Designing a minibinder against a four helix bundle protein

A phenylalanine stands out among the many charged side chains on the helical surface of this target, a four helix bundle protein from the Bacteroidota/Chlorobiota group. Facing it is a 65-residue minibinder with two helices joined by a long loop. All structures and binding outcomes here are computer predictions from a model that scores the interface, not measurements.

Target: MAISKSSNLEQRLIEFCVLLAELIPELPQTRIGNYIADHLVRSGFSPSFNYAEAQDAESRHDFIHKLKVVLKELRESLVALKITYRLHLVKSEVKVVAAIKETNELVSIFVASVRTARSHSGPKSDS

Starting binder: QSDDDESPEEFRRFLIEQIEEASERFTEARENGIPLASVPPPGGDEEDEELVEDIRLTDELLASI

Backbone model:
Amino acid sequence: MAISKSSNLEQRLIEFCVLLAELIPELPQTRIGNYIADHLVRSGFSPSFNYAEAQDAESRHDFIHKLKVVLKELRESLVALKITYRLHLVKSEVKVVAAIKETNELVSIFVASVRTARSHSGPKSDS
Amino acid sequence: QSDDDESPEEFRRFLIEQIEEASERFTEARENGIPLASVPPPGGDEEDEELVEDIRLTDELLASI
């Protein structure tokens, strides 16, 4: 079954949400564990929402802005996952490492995407 | 070539195609053990360089595990 070209990365961001949804309940119900969990629920799910919104952007500038929001939230998720790993907050360290790996790949994709979008928008497209 | 004349559908389609191609390049890099920081095009401003450095440091962490 062929997947629409416009949905491949969106599907990957949805699968990222699923990965985090499986990991977050393993965080301890301590002050630090709850803080990390609350943060990851917001920063880990926001990328999929903002990328979906970018696909309906009405201007090139708005499209780029949405991508930069995705990138910001991915970076926040990455920091939270690194803290989770270093403090050994969950037993499933393999899952945390997999999440760090996936988050870093997503960051890389969106860094490249923002650079590409900037280089094709032109510096004086409407003054 | 003018942003004023380009429809939203045209720039979105072009940019989404470029983003999907980038996604495939990073998937291939991961599968071949290529550092992710070496995959993005060179250049960018100071903020971009911090992001590339974060990618590189994270790859180093992953390699140490």

Each variant mutates the best binder so far, called the baseline.

What does Phe14→Met + Asp59→Ala do to the starting design? Predicted binding is weaker, so neither mutation is kept. On the binder's first helix, Phe14 lies against target His120, and on its second, Asp59 hydrogen-bonds to target Asn104. Methionine has no ring and alanine no polar group, so either loss could matter, but the variant cannot be placed reliably.

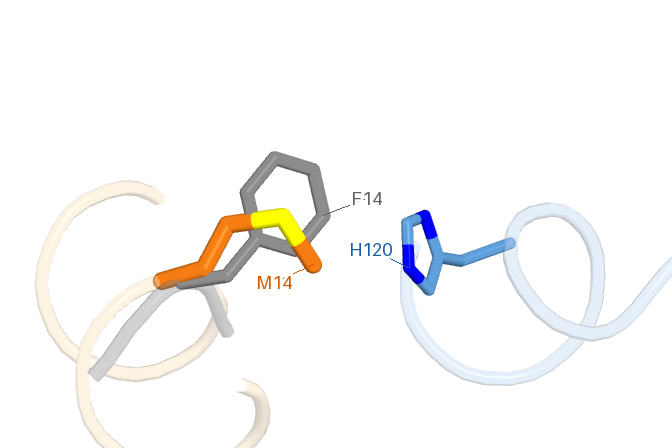
Phe14→Met near target His120, with the old side chain gray, the new one orange and the target blue. Throughout, dashed lines are the polar contacts of just the one model drawn; some don't hold up in repeat predictions, and the text doesn't count them.

How does Phe11→Met + Leu15→Phe fare on the first helix? The modelled interaction gets stronger, and this becomes the baseline. Binder Met11 keeps target Ser59 and Arg60 but gives up Glu58 and Phe63. Binder Phe15 retains leucine's contacts with target Phe63 and Ala117 and adds Arg60 and His120. Moving the ring one turn along may cover this patch better, even though binder Glu6 loses its salt bridge to target Arg60.

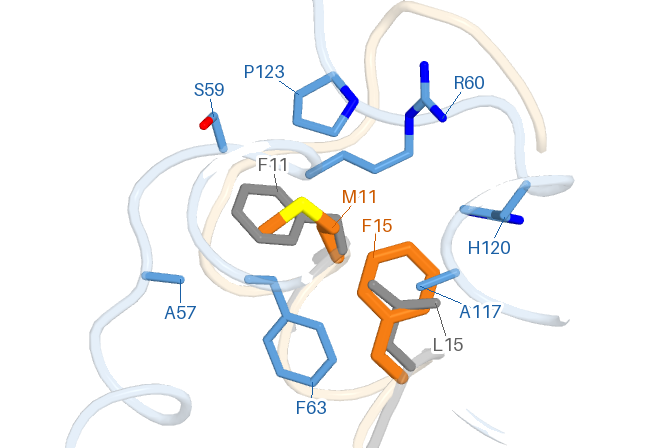
Leu15→Phe + Phe11→Met beside target Ser59, Arg60, Phe63, Ala117 and His120.

What about Met11→Trp + Ser23→Met + Leu51→Gly? Predicted affinity falls sharply. In the baseline, Met11 meets target Ser59 and Arg60, Ser23 hydrogen-bonds to target Arg12 and touches Ile109, and Leu51 covers target Arg75 and Val111. Tryptophan may crowd its site, while glycine removes a hydrophobic side chain and can loosen the second helix. With no dependable structure, the cause stays open.

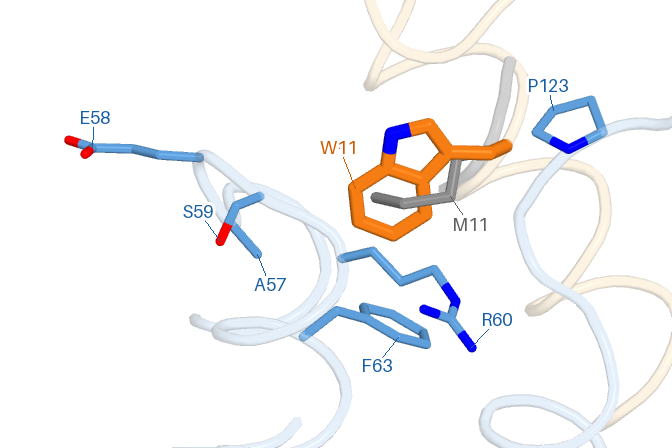
Met11→Trp near target Ser59, Arg60 and Phe63.

Where does Gln18→Gly + Asp45→Thr + Ile65→Leu lead? It is superior by the score and is carried forward. Binder position 18 loses most of its contact with target Thr116, loop position 45 loses a salt bridge to target Arg118, and terminal Leu65 still rests on target Tyr85 and Val97. These local changes do not explain the gain. It may come from a shift of the binder, which brings its Phe14 onto target Arg60, Phe63 and Ala117.

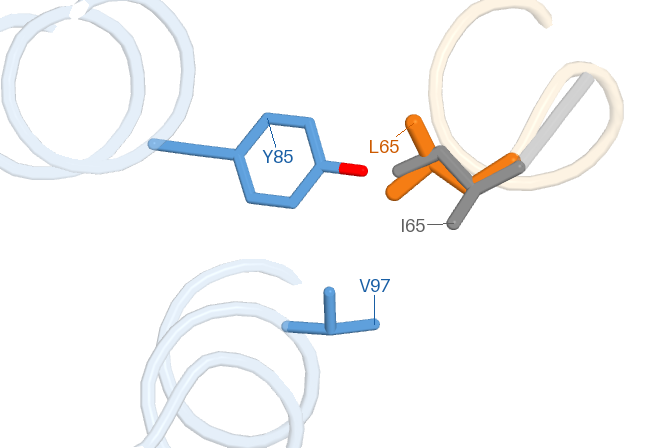
Ile65→Leu beside target Tyr85 and Val97.

What follows from Thr27→Arg + Ile55→Val? Predicted binding is much weaker. Binder Arg27 only grazes target Glu105, where threonine had no stable partner. The shorter Val55 keeps target Asn104 and Val107 but loses Ser108. The binder also moves, taking its Phe14 off the target's Phe63 patch, so the cost may arise far from either mutation.

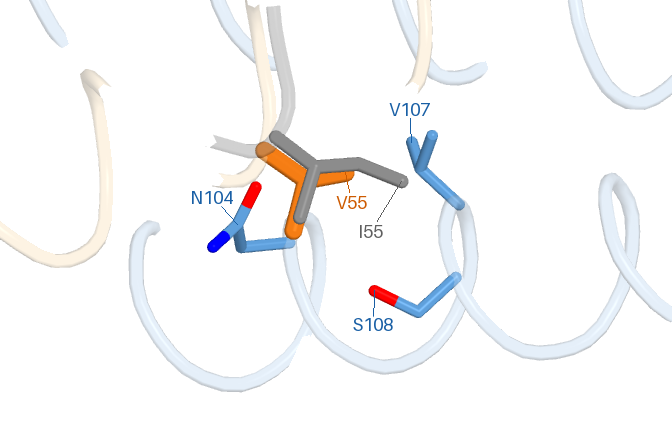
Ile55→Val with target Asn104, Val107 and Ser108.

Does Glu6→Leu + Glu47→Asp help or hurt? The modelled interaction gets far weaker. In the current baseline, Glu6 again forms a salt bridge with target Arg60, and Glu47 forms one with target Lys68. Both vanish, plausibly because leucine is uncharged and aspartate has less reach. The binder shifts too, and its Phe14 leaves the Phe63 patch.

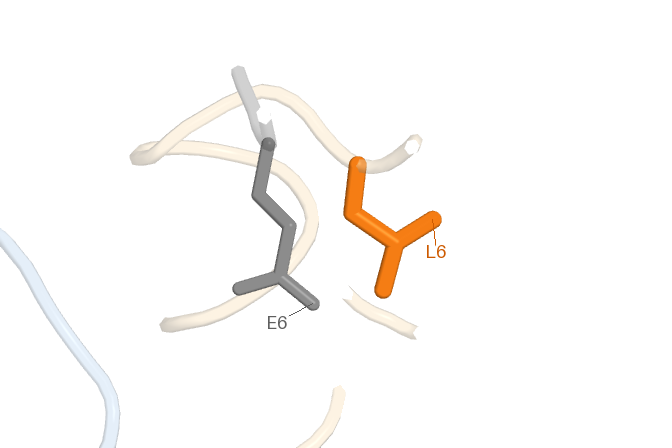
Glu6→Leu, with the old binder laid onto the new pose.

How does the design respond to Phe15→Thr + Val39→Asp? Predicted affinity drops steeply, and no trustworthy binding arrangement emerges. Binder Phe15 sits among target Ser6, Tyr51, Gln55 and Phe63, a partly aromatic space that small, polar threonine probably cannot fill. Loop residue Val39 only brushes target Ser108 and Ala112, but a charge beside that uncharged surface could also be costly.

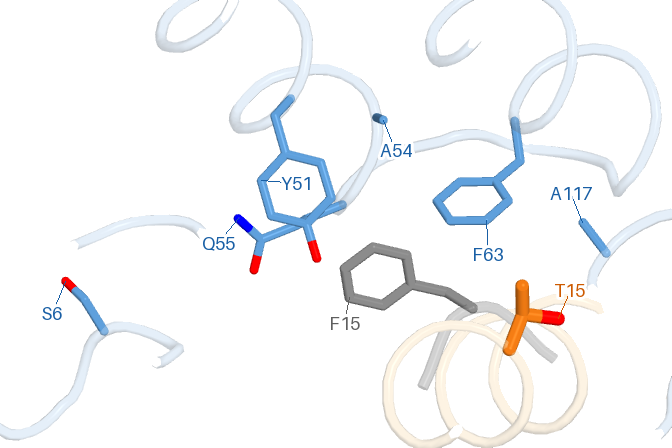
Phe15→Thr among target Ser6, Tyr51, Gln55 and Phe63.

What happens with Glu17→Gly + Val39→Lys + Asp54→Ser? The variant is far inferior by the score. Binder positions 17 and 39 lose only faint contacts, whereas Asp54 gives up a salt bridge to target Arg75 that neutral serine cannot replace. That loss may contribute, as may a flexible glycine in the first helix and a shift that pulls binder Phe14 off target Phe63.

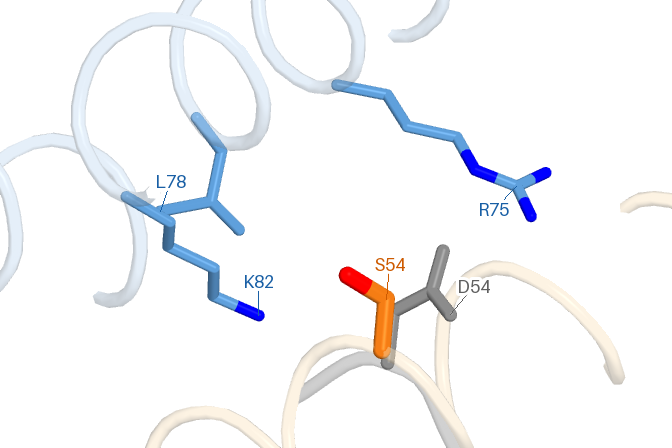
Asp54→Ser near target Arg75, Leu78 and Lys82.

And Thr27→Arg + Asp48→Glu + Glu50→Leu? Predicted affinity rises, and all three mutations join the baseline. Binder Glu48 preserves the salt bridges to target Arg115 and Arg118, and its longer chain also lies along Arg115. Binder Leu50 has no stable partner, and Arg27 sits near the like charge of target Lys5. Elsewhere, binder Gly18 and Leu36 gain backbone hydrogen bonds to target Thr116 and Ser108, respectively. Glutamate's reach is a plausible benefit, though it is not tested alone. Arg27, part of an earlier rejected pair, is evidently tolerable here.

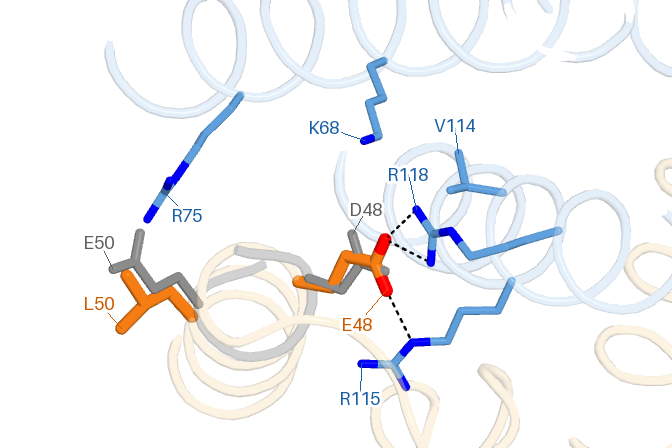
Asp48→Glu + Glu50→Leu with target Lys68, Arg75, Arg115 and Arg118.

What is the effect of Glu20→Asn + Glu21→Asp + Asp59→Ile? Predicted binding becomes far weaker. Shortening the binder's glutamates takes position 20 away from target Lys5 and costs position 21 its contact with target Thr116 and its hydrogen bond to His120. Nonpolar Ile59 cannot keep the bond to target Asn104. As with alanine earlier, removing binder Asp59 accompanies a decline, although other mutations cloud both cases.

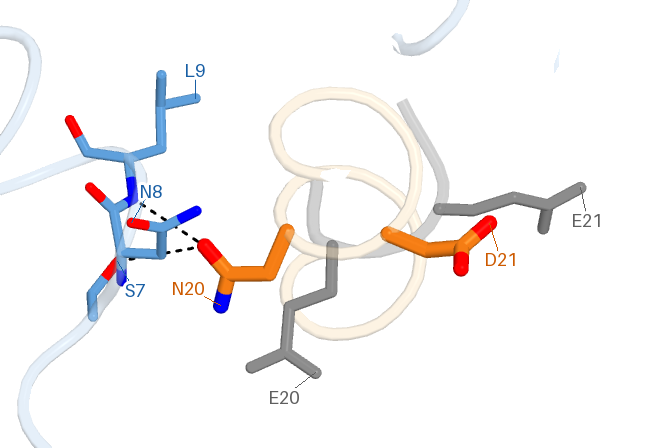
Glu20→Asn + Glu21→Asp near target Ser7, Asn8 and Leu9, with the old binder laid onto the new pose.

How does Ser23→Met + Pro40→Met compare? The modelled interaction is stronger, making this the new baseline. Where serine makes only glancing contact, binder Met23 reaches target Leu9 and Ile109. In the loop, Met40 keeps proline's contacts with target Val111 and Ala112 and adds Ser108. Long, flexible, nonpolar side chains seem to suit these largely hydrophobic surfaces. The binder also resettles, with its Phe15 replacing Phe14 on target Arg60, Phe63 and Ala117, so Phe14 need not occupy that patch.

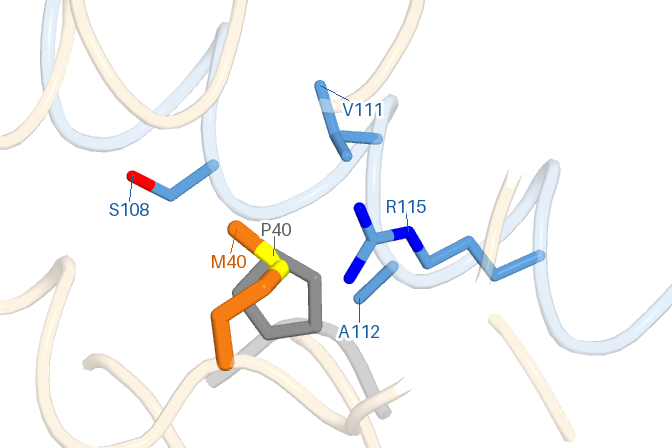
Pro40→Met beside target Ser108, Val111 and Ala112.

What comes of Ser2→Leu + Ile55→Val? Predicted affinity is about unchanged, and the baseline stays. Binder position 2 has no lasting target contact in either form. Val55 keeps target Val107 and trades Ser108 for contact and a backbone hydrogen bond with Asn104, apparently an even exchange.

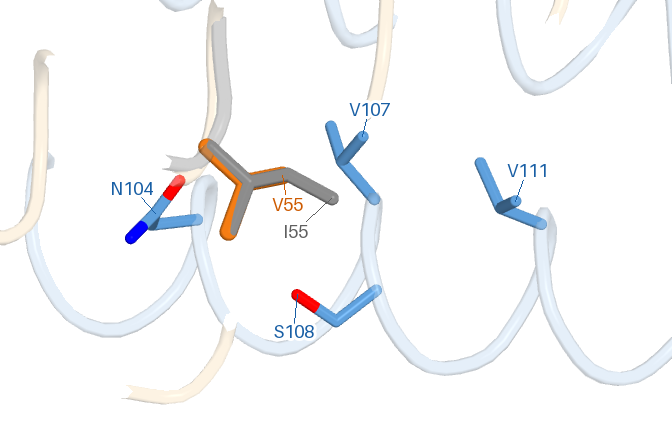
Ile55→Val near target Asn104, Val107, Ser108 and Val111.

Where does Asp5→Asn + Ile55→Val land? It is roughly level by the score and is not adopted. Binder Asn5 just skims target Pro123, binder Phe14 gains target Thr116, and Val55 makes the same trade. Valine thus looks acceptable in this baseline, suggesting that its earlier poor showing depends on the accompanying sequence or the binder's position.

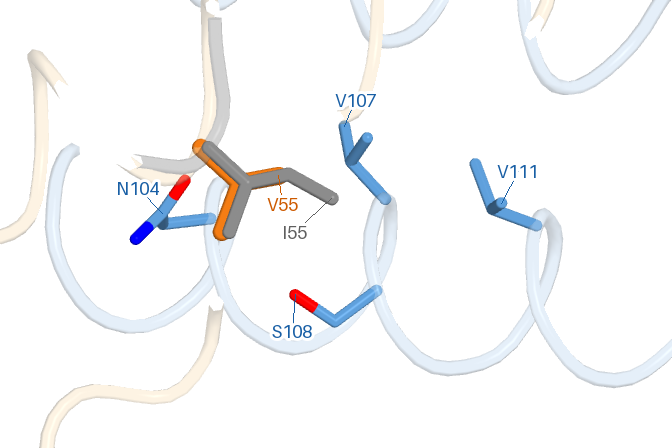
Ile55→Val facing target Asn104, Val107, Ser108 and Val111.

What does Pro8→Leu + Ala22→Gly + Glu47→Asp bring? Predicted binding is weaker. Binder Leu8 gains target Ser59, but Gly22 nearly loses target Ile109, and Asp47 loses a faint contact with target Lys68. Alanine's methyl group both fills space and favors a helix, so its removal is one possible cause. Asp47, also present in an earlier decline, is another.

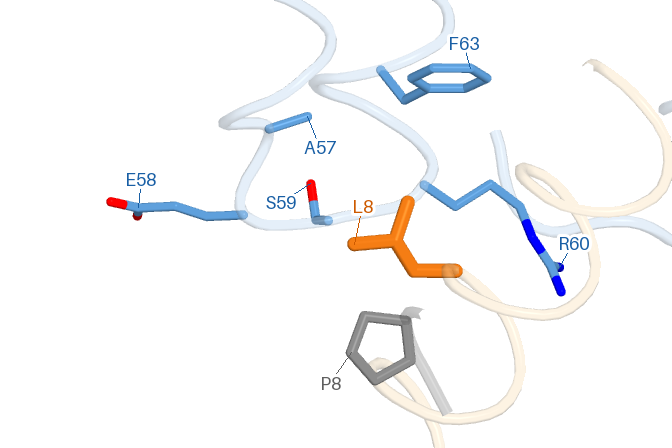
Pro8→Leu near target Ser59, Arg60 and Phe63, with the old binder laid onto the new pose.

How about Pro8→Leu + Phe14→Arg? The modelled interaction holds about steady, so the baseline is retained. Binder Leu8 now meets target Glu58, Ser59, Arg60 and Phe63. Binder Arg14 keeps target His120 and hydrogen-bonds to the backbone of Ala117. These gains may be offset as binder Phe15 leaves target Arg60 and binder Ile19 leaves target Tyr51.

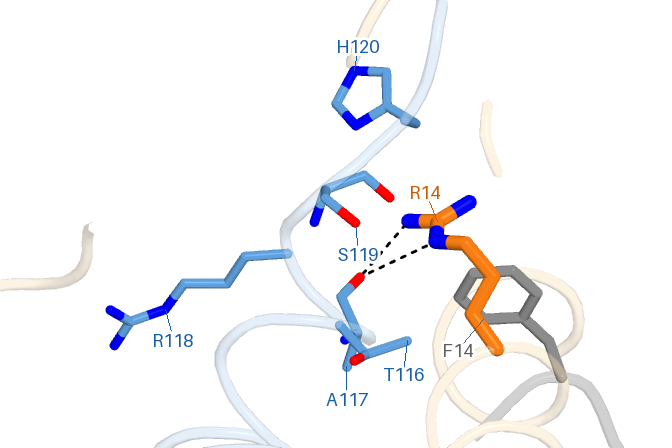
Phe14→Arg beside target Ala117 and His120.

What results from Ile19→Ser + Arg25→Ile + Gly44→Ala? Predicted affinity hardly moves, and the mutations are not kept. Binder position 19 exchanges packing against target Leu9 and Tyr51 for a backbone hydrogen bond to Ser113, while binder Ile25 and Ala44 have no stable target partners. New contacts from binder Met11 to target Phe63 and Ile64 may compensate for the missing hydrophobic bulk.

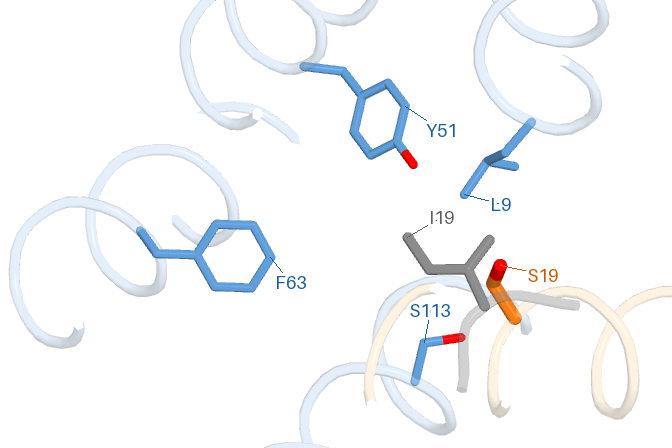
Ile19→Ser among target Leu9, Tyr51, Phe63 and Ser113.

The best design overall carries Phe11→Met + Leu15→Phe + Gln18→Gly + Ser23→Met + Thr27→Arg + Pro40→Met + Asp45→Thr + Asp48→Glu + Glu50→Leu + Ile65→Leu. Its predicted binding is far stronger than the starting design's, and its interface is modelled with confidence.

Final binder: QSDDDESPEEMRRFFIEGIEEAMERFREARENGIPLASVMPPGGTEEEELLVEDIRLTDELLASL

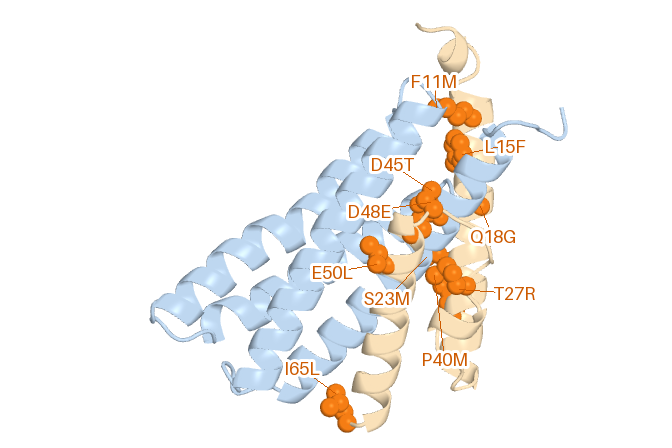
The final complex, with the target pale blue, the binder pale orange and side chains that differ from the start as orange spheres.

The predictions favor a binder that covers this target's hydrophobic patches and pairs with its positive charges, though grouped mutations make each preference an inference. On the first helix, they favor an aromatic ring at binder position 15 against target Phe63 and Ala117, and a long nonpolar side chain at 23 against target Leu9 and Ile109. In the loop, methionine at 40 suits target Val111 and Ala112. Binder Phe26, Leu51, Ile55, Leu62 and Leu65 extend the nonpolar contact.

The favored acidic residues are binder Glu48 for target Arg115 and Arg118, binder Asp54 for target Arg75, and binder Asp59 for a hydrogen bond to target Asn104. Binder positions 19 and 55 appear to allow some latitude. The predictions caution against a small polar residue at 15, charge at 39, a shortened acid at 47, glycine at 22 or 51, and loss of the aspartates at 54 and 59.